# Design review: a nanobody against RimM

The starting design is a nanobody modelled against ribosome maturation factor RimM from Chloroflexota. All structures and binding outcomes here come from computed models of the complex, not from measurements.

Target sequence: MVVGKLRHPHGVRGEILLEVITDFPERLQPGVTVLVGEEHQPLRILSRRGHNKGLLVRFNEYTTPETVGVLRNSLVYVTTSDRPPLPEGEYYHHQLLWLRVLDDDGHDLGRIIEILSTGANDIYVVRGESGPDILLPAIDAVIREIDLENGLIHAHLLPGLI

Starting nanobody: QVQLQESGGGLVQPGGSLRLSCAASGDLFLMNSVGWYRQAPGHQRELVAVKDRHGNTDYTESVKGRFTISRDNARKMVYLQMNSLKPEDTAVYYCNAKREFVLYGQNITYNYWGQGTQVTVSS

This is the structural model for those sequences.
Amino acid sequence: MVVGKLRHPHGVRGEILLEVITDFPERLQPGVTVLVGEEHQPLRILSRRGHNKGLLVRFNEYTTPETVGVLRNSLVYVTTSDRPPLPEGEYYHHQLLWLRVLDDDGHDLGRIIEILSTGANDIYVVRGESGPDILLPAIDAVIREIDLENGLIHAHLLPGLI
Amino acid sequence: QVQLQESGGGLVQPGGSLRLSCAASGDLFLMNSVGWYRQAPGHQRELVAVKDRHGNTDYTESVKGRFTISRDNARKMVYLQMNSLKPEDTAVYYCNAKREFVLYGQNITYNYWGQGTQVTVSS
């Protein structure tokens, strides 16, 4: 299923403009693998943000404007194999990757770059602008709200957590 | 969980060049830094070059201007271009990747190492 078409690189961080063709662009979340071009090259979305002509996306496999430019004018596809919706309050990992994490004071802790599955609970690995990655246990006492529409997670930092 | 495999070592004359390669089994984007270390016989392993996730690099003084670290996240490769090689550069070179976490107020570093590749500089 064609979901969009890549246009030209944008900025210096390896973003490329995705002209959105699908009526369901919410499927194009960070962590999702899409198929790009005639070869159906699998590329993983690292980030997305709104743009007046579509979405600015960045792929794990192409991280500079010089390299991502080779994808210009490529069609973007998704598989038709959709998972069923989860019950309210449950999320697939690909829905949560790259979401922005804010603390109680609205400070940006960074983005979820990885989710670790443990025997007890998942752990969100949050990467900020600098320093070590933050490990947040995915429990109700810490994760207060997940707002997929705005790409946000509100987290309460327990004493000593970071 | 990340495996690193070096290649590109060998014998070279003084003044020559080599490019070391390091293939990673995992996603290099997740690494906080990548680097190269070396160990000569009778010496401790020493840092040669490191590149953090922002692209900042650091080199040990003896290789500045001669060696260049780079990485290709799409191909999962780390490189060390070594120019103007000297006999003092003779060592086993190890690829390194690091993850750095904070958990319960403690900084935790995980190091992943390759098996090493021999570089020998002799006339």
């Amino acid at each position: 299923m064609v979901v969009g078409k890549l246009r030209h690189p944008h900025g210096v961080r390896g973003e490329i403009l995705l002209e959105v063709i699908t009526d369901f662009p919410e499927r194009l979340q960070p962590g999702v693998t899409v198929l790009v071009g005639e070869e159906h090259q699998p590329l993983r979305i690292l980030s997305r943000r709104g743009h007046n002509k579509g979405l600015l996306v960045r792929f794990n496999e192409y991280t500079t404007p010089e390299t991502v430019g080779v994808l210009r004018n490529s069609l973007v596809y998704v598989t038709t194999s959709d998972r069923p919706p989860l019950p309210e309050g449950e999320y697939y990992h690909h829905q949560l990757l790259w979401l922005r994490v804010l603390d109680d004071d609205g400070h940006d802790l960074g983005r979820i770059i990885e989710i670790l599955s443990t025997g007890a609970n998942d752990i969100y690995v949050v990467r900020g602008e600098s320093g070590p990655d933050i490990l947040l246990p995915a429990i109700d006492a810490v994760i207060r709200e997940i707002d997929l529409e705005n790409g946000l997670i509100h987290a309460h930092l327990l004493p000593g957590l970071i | 969980q990340v495996q690193l495999q070096e290649s590109g070592g060998g014998l070279v004359q003084p003044g020559g060049s080599l490019r070391l390669s390091c293939a990673a089994s995992g996603d290099l984007f997740l690494m906080n830094s990548v680097g190269w270390y070396r160990q000569a016989p009778g010496h401790q392993r020493e840092l040669v070059a490191v590149k953090d996730r922002h692209g900042n690099t650091d080199y040990t003084e003896s290789v500045k201007g001669r060696f260049t670290i780079s990485r290709d996240n799409a191909r999962k490769m780390v490189y060390l271009q070594m120019n103007s090689l000297k006999p003092e550069d003779t060592a086993v070179y190890y690829c390194n990747a690091k993850r750095e976490f904070v958990l319960y107020g403690q900084n935790i570093t995980y190091n992943y190492w390759g098996q090493g590749t021999q570089v020998t500089v002799s006339s």

Numbering is sequential along each chain and follows no antibody scheme.

The binder's CDR3 runs along a target strand, with E100 and V102 forming backbone hydrogen bonds to target D133 and L135. Binder Y104 and G105 extend this pairing to the target's G160–L161 loop, while binder R99 forms salt bridges with target E114 and D133. In CDR1, F29 rests against target W98 and I113, and CDR2 meets target R127 through E129.

## 1. D27L

In CDR1, D27 only grazes target R44. Replacing it with leucine is predicted to weaken binding. L27 contacts target E26, but binder F29 loses target I113, which may cost more than a nonpolar side chain gains beside a glutamate.

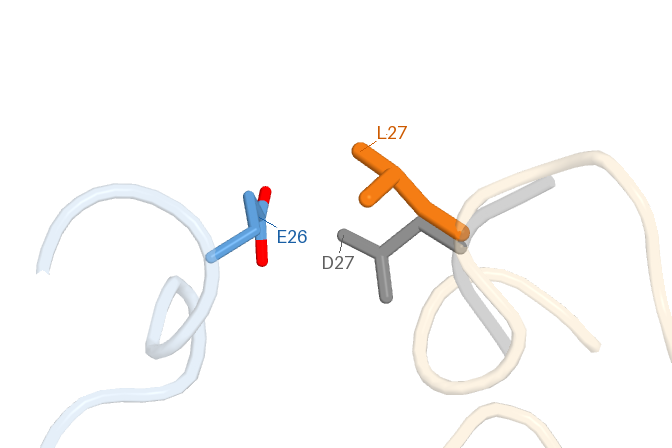
D27L near target E26, with the old binder overlaid on the new pose (old side chain gray, new orange, target blue). Each close-up shows one of several predicted models, with close polar atoms joined by dashes; the discussion ignores those that don't recur across predictions.

## 2. N32Y/R99T/E100F

Binder N32 lightly touches target R127, G131 and D133, R99 pairs with target E114 and D133, and E100 contacts target P132 and D133. Predicted affinity falls sharply. The variant cannot be placed reliably on the target. Losing the salt bridges is a plausible cause, though no replacement is isolated.

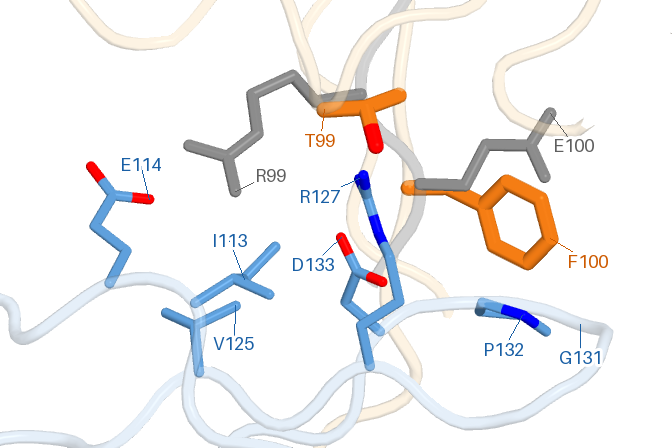
R99T and E100F overlaid on the earlier pose, near target E114, R127, P132 and D133.

## 3. L103W

Binder L103 lies against target L135. Tryptophan here is predicted to improve binding, and this variant becomes the best design so far. W103 keeps that contact and reaches target I123 and P137, so its broad ring probably covers more of this hydrophobic patch.

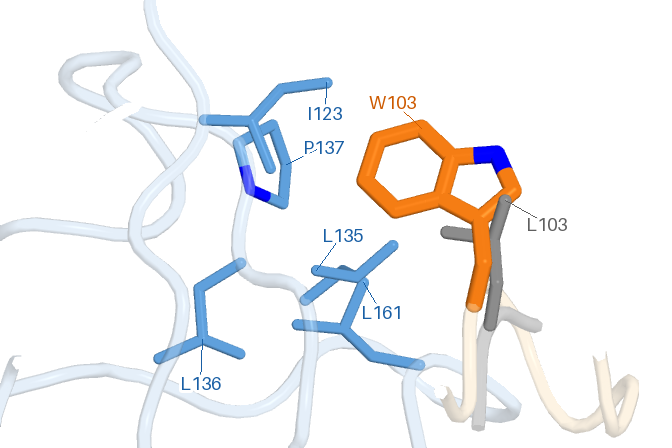
L103W with target I123, L135 and P137.

## 4. F29N

Binder F29 touches target W98 and I113, and its backbone hydrogen-bonds to target R127. With asparagine, predicted affinity is essentially unchanged, and F29 stays. N29 preserves the hydrogen bond but gives up the ring's contacts, and binder L30 loses target E114. The contacts do not explain why these losses are tolerated.

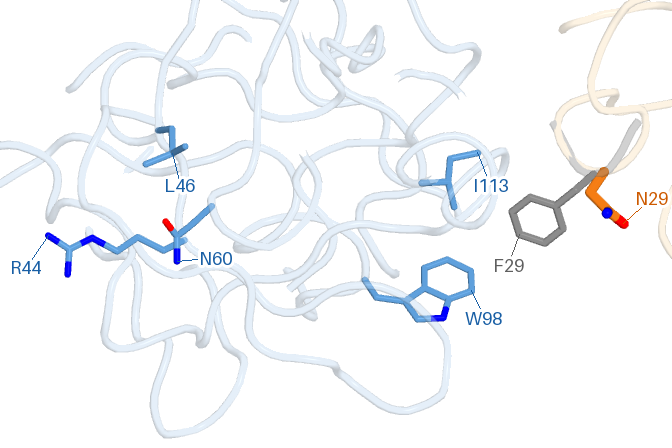
F29N with target R44, W98 and I113.

## 5. H54N/F101L/W103Y

Binder H54 bonds to the target's E129 backbone, F101 covers target V125, D133 and L135, and W103 spans target I123, L135 and P137. Together, the replacements are expected to reduce affinity. N54 hardly reaches E129, L101 retains only L135, and Y103 misses P137. Reduced hydrophobic coverage may be responsible, although binder R53 gains contact with target S130.

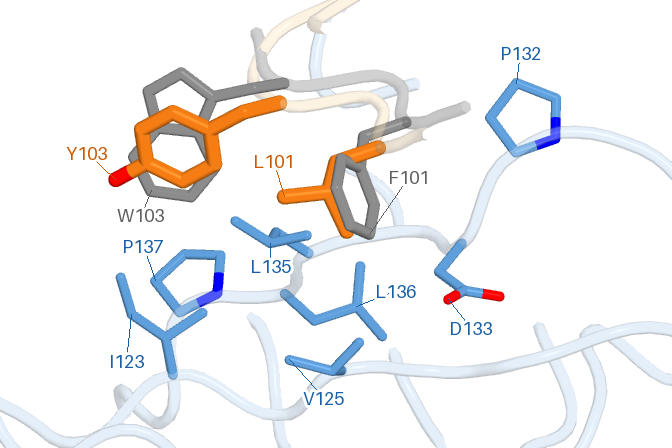
W103Y and F101L with target I123, V125, L135 and P137.

## 6. D27H

In the best design so far, D27 has no stable target contact. With histidine, predicted affinity decreases. H27 finds no steady partner either, and binder F29 again loses target I113, suggesting that aspartate helps position CDR1.

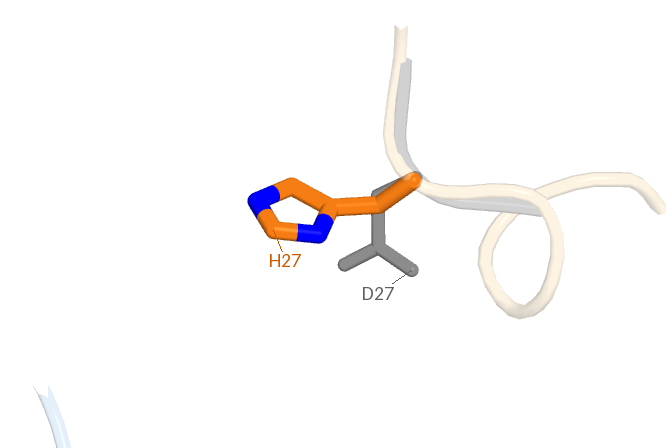
D27H, with the old binder overlaid and no target residue close enough to draw.

## 7. W103N

Asparagine replaces binder W103, which covers target I123, L135 and P137. The change is predicted to impair binding. N103 touches only L135, and binder V102 gains contact with target I134 but loses its backbone bond to L135. A small polar group appears poorly suited to this patch.

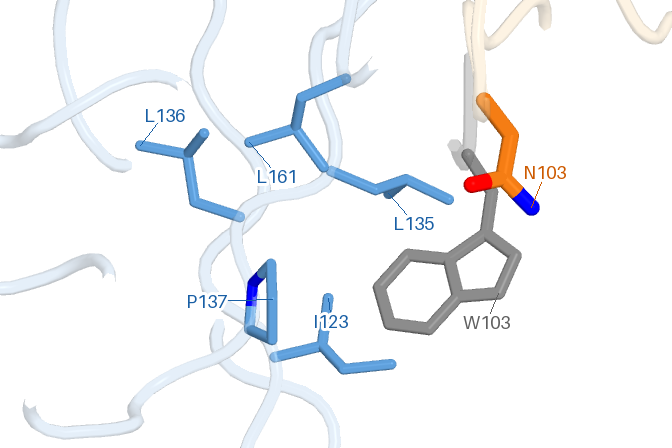
W103N with target I123, L135 and P137.

## 8. R53K/F101I/G105F

Binder R53 contacts target R127 and G128, F101 covers target V125, D133 and L135, and G105 bonds to the target's G160 backbone. Predicted affinity decreases greatly, and the model yields no dependable arrangement. Losing the ring at 101 or crowding position 105 could be responsible, but the effects cannot be separated.

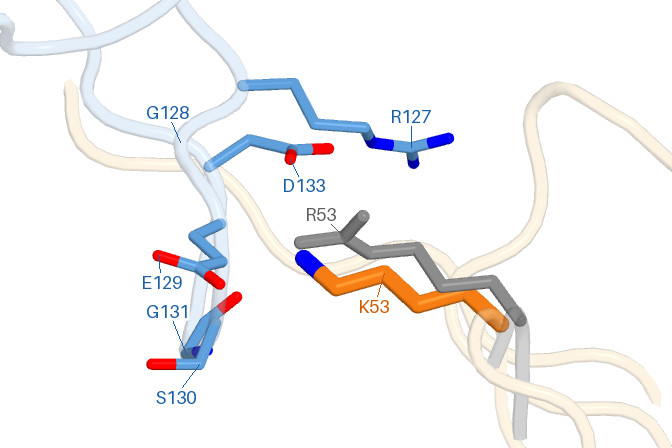
R53K overlaid on the earlier pose, near target R127, G128 and E129.

## 9. V102R

Binder V102 touches target P132 and pairs with the backbone of target D133 and L135. With arginine, predicted affinity rises, so V102R joins L103W in the best design so far. R102 keeps the backbone bonds and loses the P132 contact, which leaves the gain unexplained.

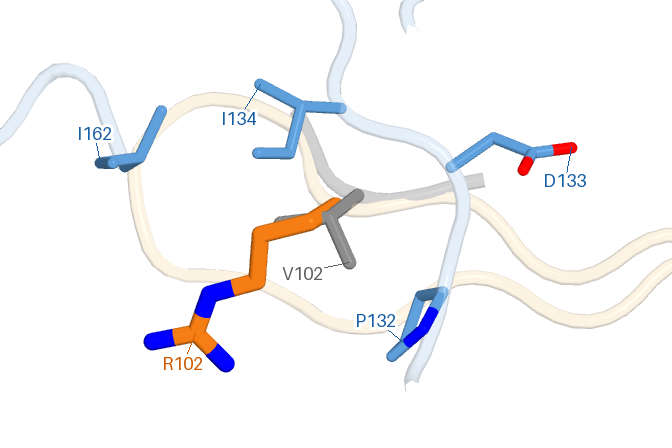
V102R with target P132, D133, I134 and I162.

## 10. R99W

Binder R99 bridges to target E114 and D133, close to the like-charged target R127. Tryptophan is predicted to weaken binding severely. W99 touches target V125 and L135 and hydrogen-bonds to D133, but the salt bridges vanish. Binder F29 loses target W98, binder R53 loses its bonds to the target backbone, and binder D27 approaches the acidic E114. Charge pairing seems to matter more here than added packing.

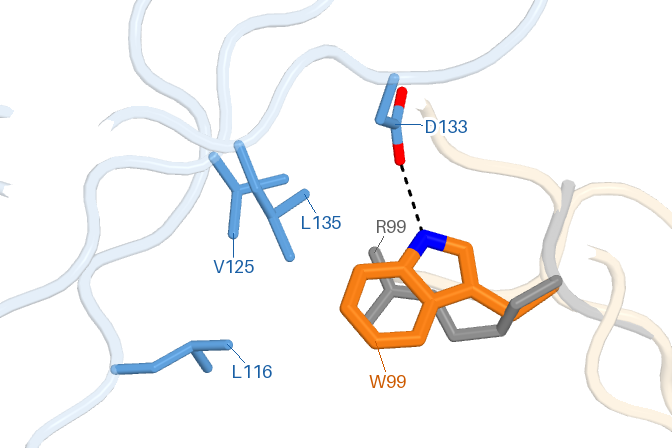
R99W near target V125, D133 and L135, with the old binder overlaid.

## 11. D27M/H54F/R102K

Binder D27 now forms a salt bridge with target R44, H54 bonds to target E129, and R102 pairs with the target strand. Predicted affinity falls steeply. M27 has no steady partner and F54 touches E129 without bonding, while K102 keeps the pairing and touches target I162. Binder F29 loses its packing, and binder R53 its bond to E129. The cost may therefore lie in CDR1 and CDR2.

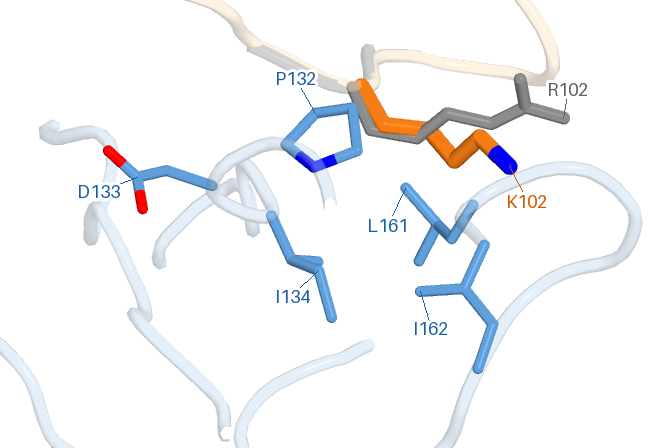
R102K with target P132, D133 and I162.

## 12. R53K/H54N/Y104W

Binder R53 lies against target R127 and bonds to target G128 and E129, H54 also bonds to E129, and Y104 contacts target L161. The combination is expected to enhance affinity, and all three replacements are carried forward. K53 bonds to the target's G131 backbone instead, and N54 holds E129. W104 keeps L161 and adds target L158 and G160, although binder W103 loses target I123. Wider loop coverage may help, but this variant alone cannot assign credit.

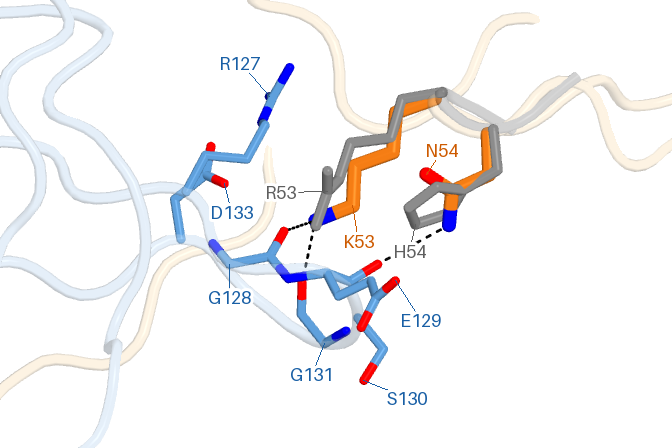
R53K and H54N near target R127, E129 and G131, with the old binder overlaid.

## 13. W104S

Binder W104 rests on target L158, G160 and L161. Serine is predicted to impair binding. Only the backbone bond to L161 remains, which suggests that the ring's packing contributes in its own right.

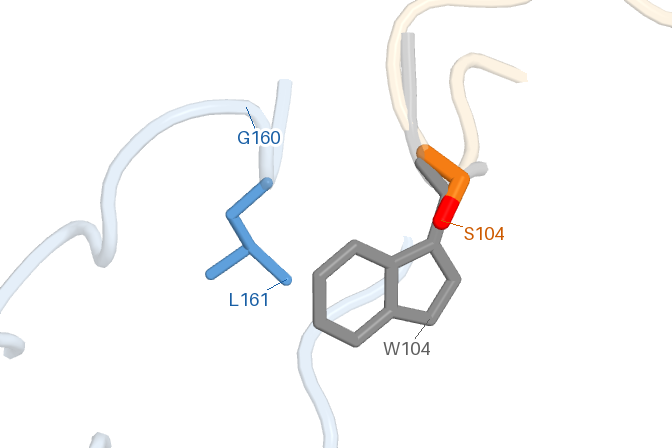
W104S near target G160 and L161, with the old binder overlaid.

## 14. F29V/E100N/G105S

Binder F29 covers target W98 and I113, E100 contacts target P132 and D133, and G105 bonds to target G160. Predicted affinity decreases markedly. All three positions keep their backbone bonds, and S105 also presses against G160. However, V29 loses the ring's contacts and binder K53 loses its bond to target G131. Since F29N is tolerated, lost packing at 29 is unlikely to be the whole explanation.

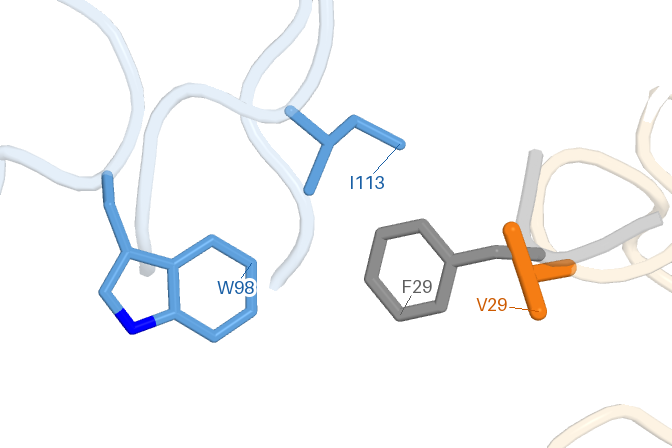
F29V with target W98 and I113.

## 15. W104Y

This variant restores tyrosine where binder W104 covers target L158, G160 and L161. Predicted affinity falls. Y104 holds only L161, and binder G105 loses its bond to G160, though binder W103 regains target I123. This single reversal supports a contribution from tryptophan in variant 12, probably through its larger ring.

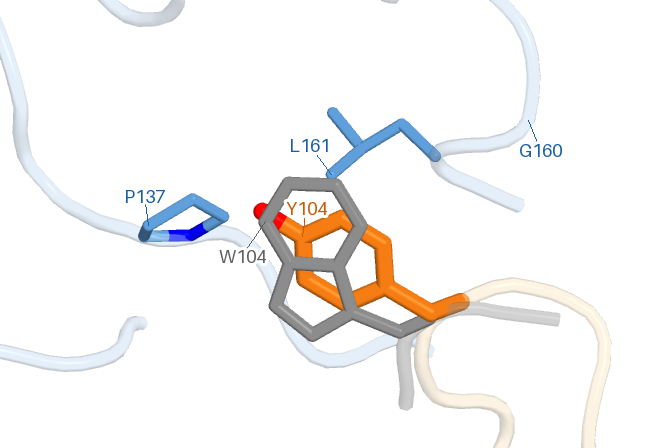
W104Y near target P137, G160 and L161, with the old binder overlaid.

## 16. F101H/G105W/N107L

Binder F101 sits on target V125, D133 and L135, G105 bonds to target G160, and N107 brushes target P132. The replacements are expected to reduce affinity greatly. H101 retains only L135, W105 trades its bond for contact with target L161, and L107 rests on P132. Binder W104 loses G160 and its bond to L161. Disturbed CDR3 contacts apparently outweigh the gains, which include a salt bridge from binder K53 to D133.

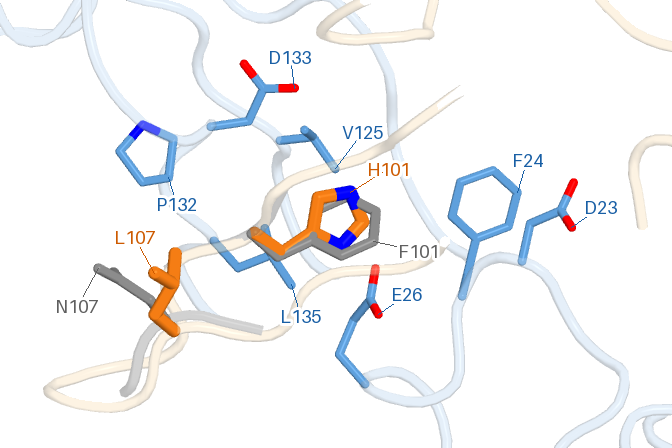
F101H and N107L near target V125, P132, D133 and L135, with the old binder overlaid.

## 17. W104P

Besides covering target L158, G160 and L161, binder W104 pairs with the L161 backbone. Proline is predicted to weaken binding. P104 still touches L158 and L161 but loses G160 and the hydrogen bond, consistent with its smaller ring and missing backbone NH.

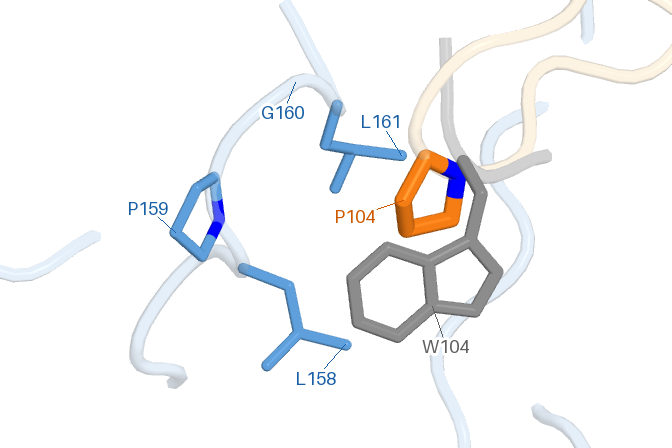
W104P with target L158, P159, G160 and L161.

## The final design and what the target wants

The best design overall carries R53K/H54N/V102R/L103W/Y104W. Its predicted binding is far better than that of the starting design, and its interface is modelled with confidence.

Final nanobody: QVQLQESGGGLVQPGGSLRLSCAASGDLFLMNSVGWYRQAPGHQRELVAVKDKNGNTDYTESVKGRFTISRDNARKMVYLQMNSLKPEDTAVYYCNAKREFRWWGQNITYNYWGQGTQVTVSS

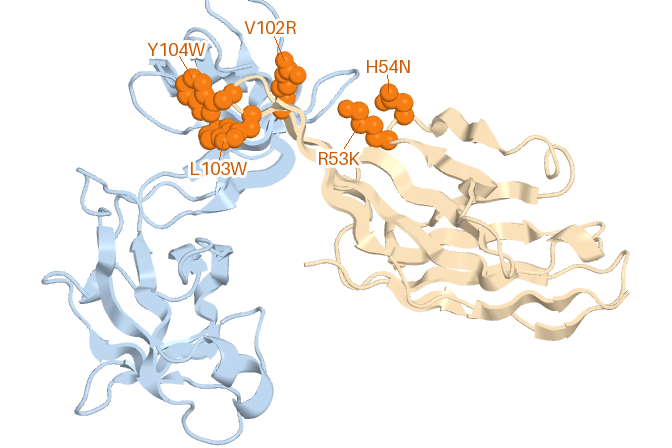
The final complex, with the target pale blue, the binder pale orange and side chains that differ from the start as orange spheres.

The predictions favor a CDR3 that pairs its backbone with target D133, L135, G160 and L161 and covers the neighboring hydrophobic surface with large rings. Tryptophan is the best residue tried at binder positions 103, over target L135 and P137, and 104, over target L158 and L161. Arginine is favored at binder position 99, beside target E114 and D133, and is preferred to valine at 102 for unclear reasons.

Evidence from combined replacements is less direct, but it supports keeping binder F101 and G105, along with hydrogen-bonding side chains at 53 and 54. Binder F29 contacts the target yet tolerates asparagine. The predictions argue against removing the charge at 99, shrinking the rings at 103 or 104, or replacing binder D27 with leucine or histidine, even where it appears to touch little.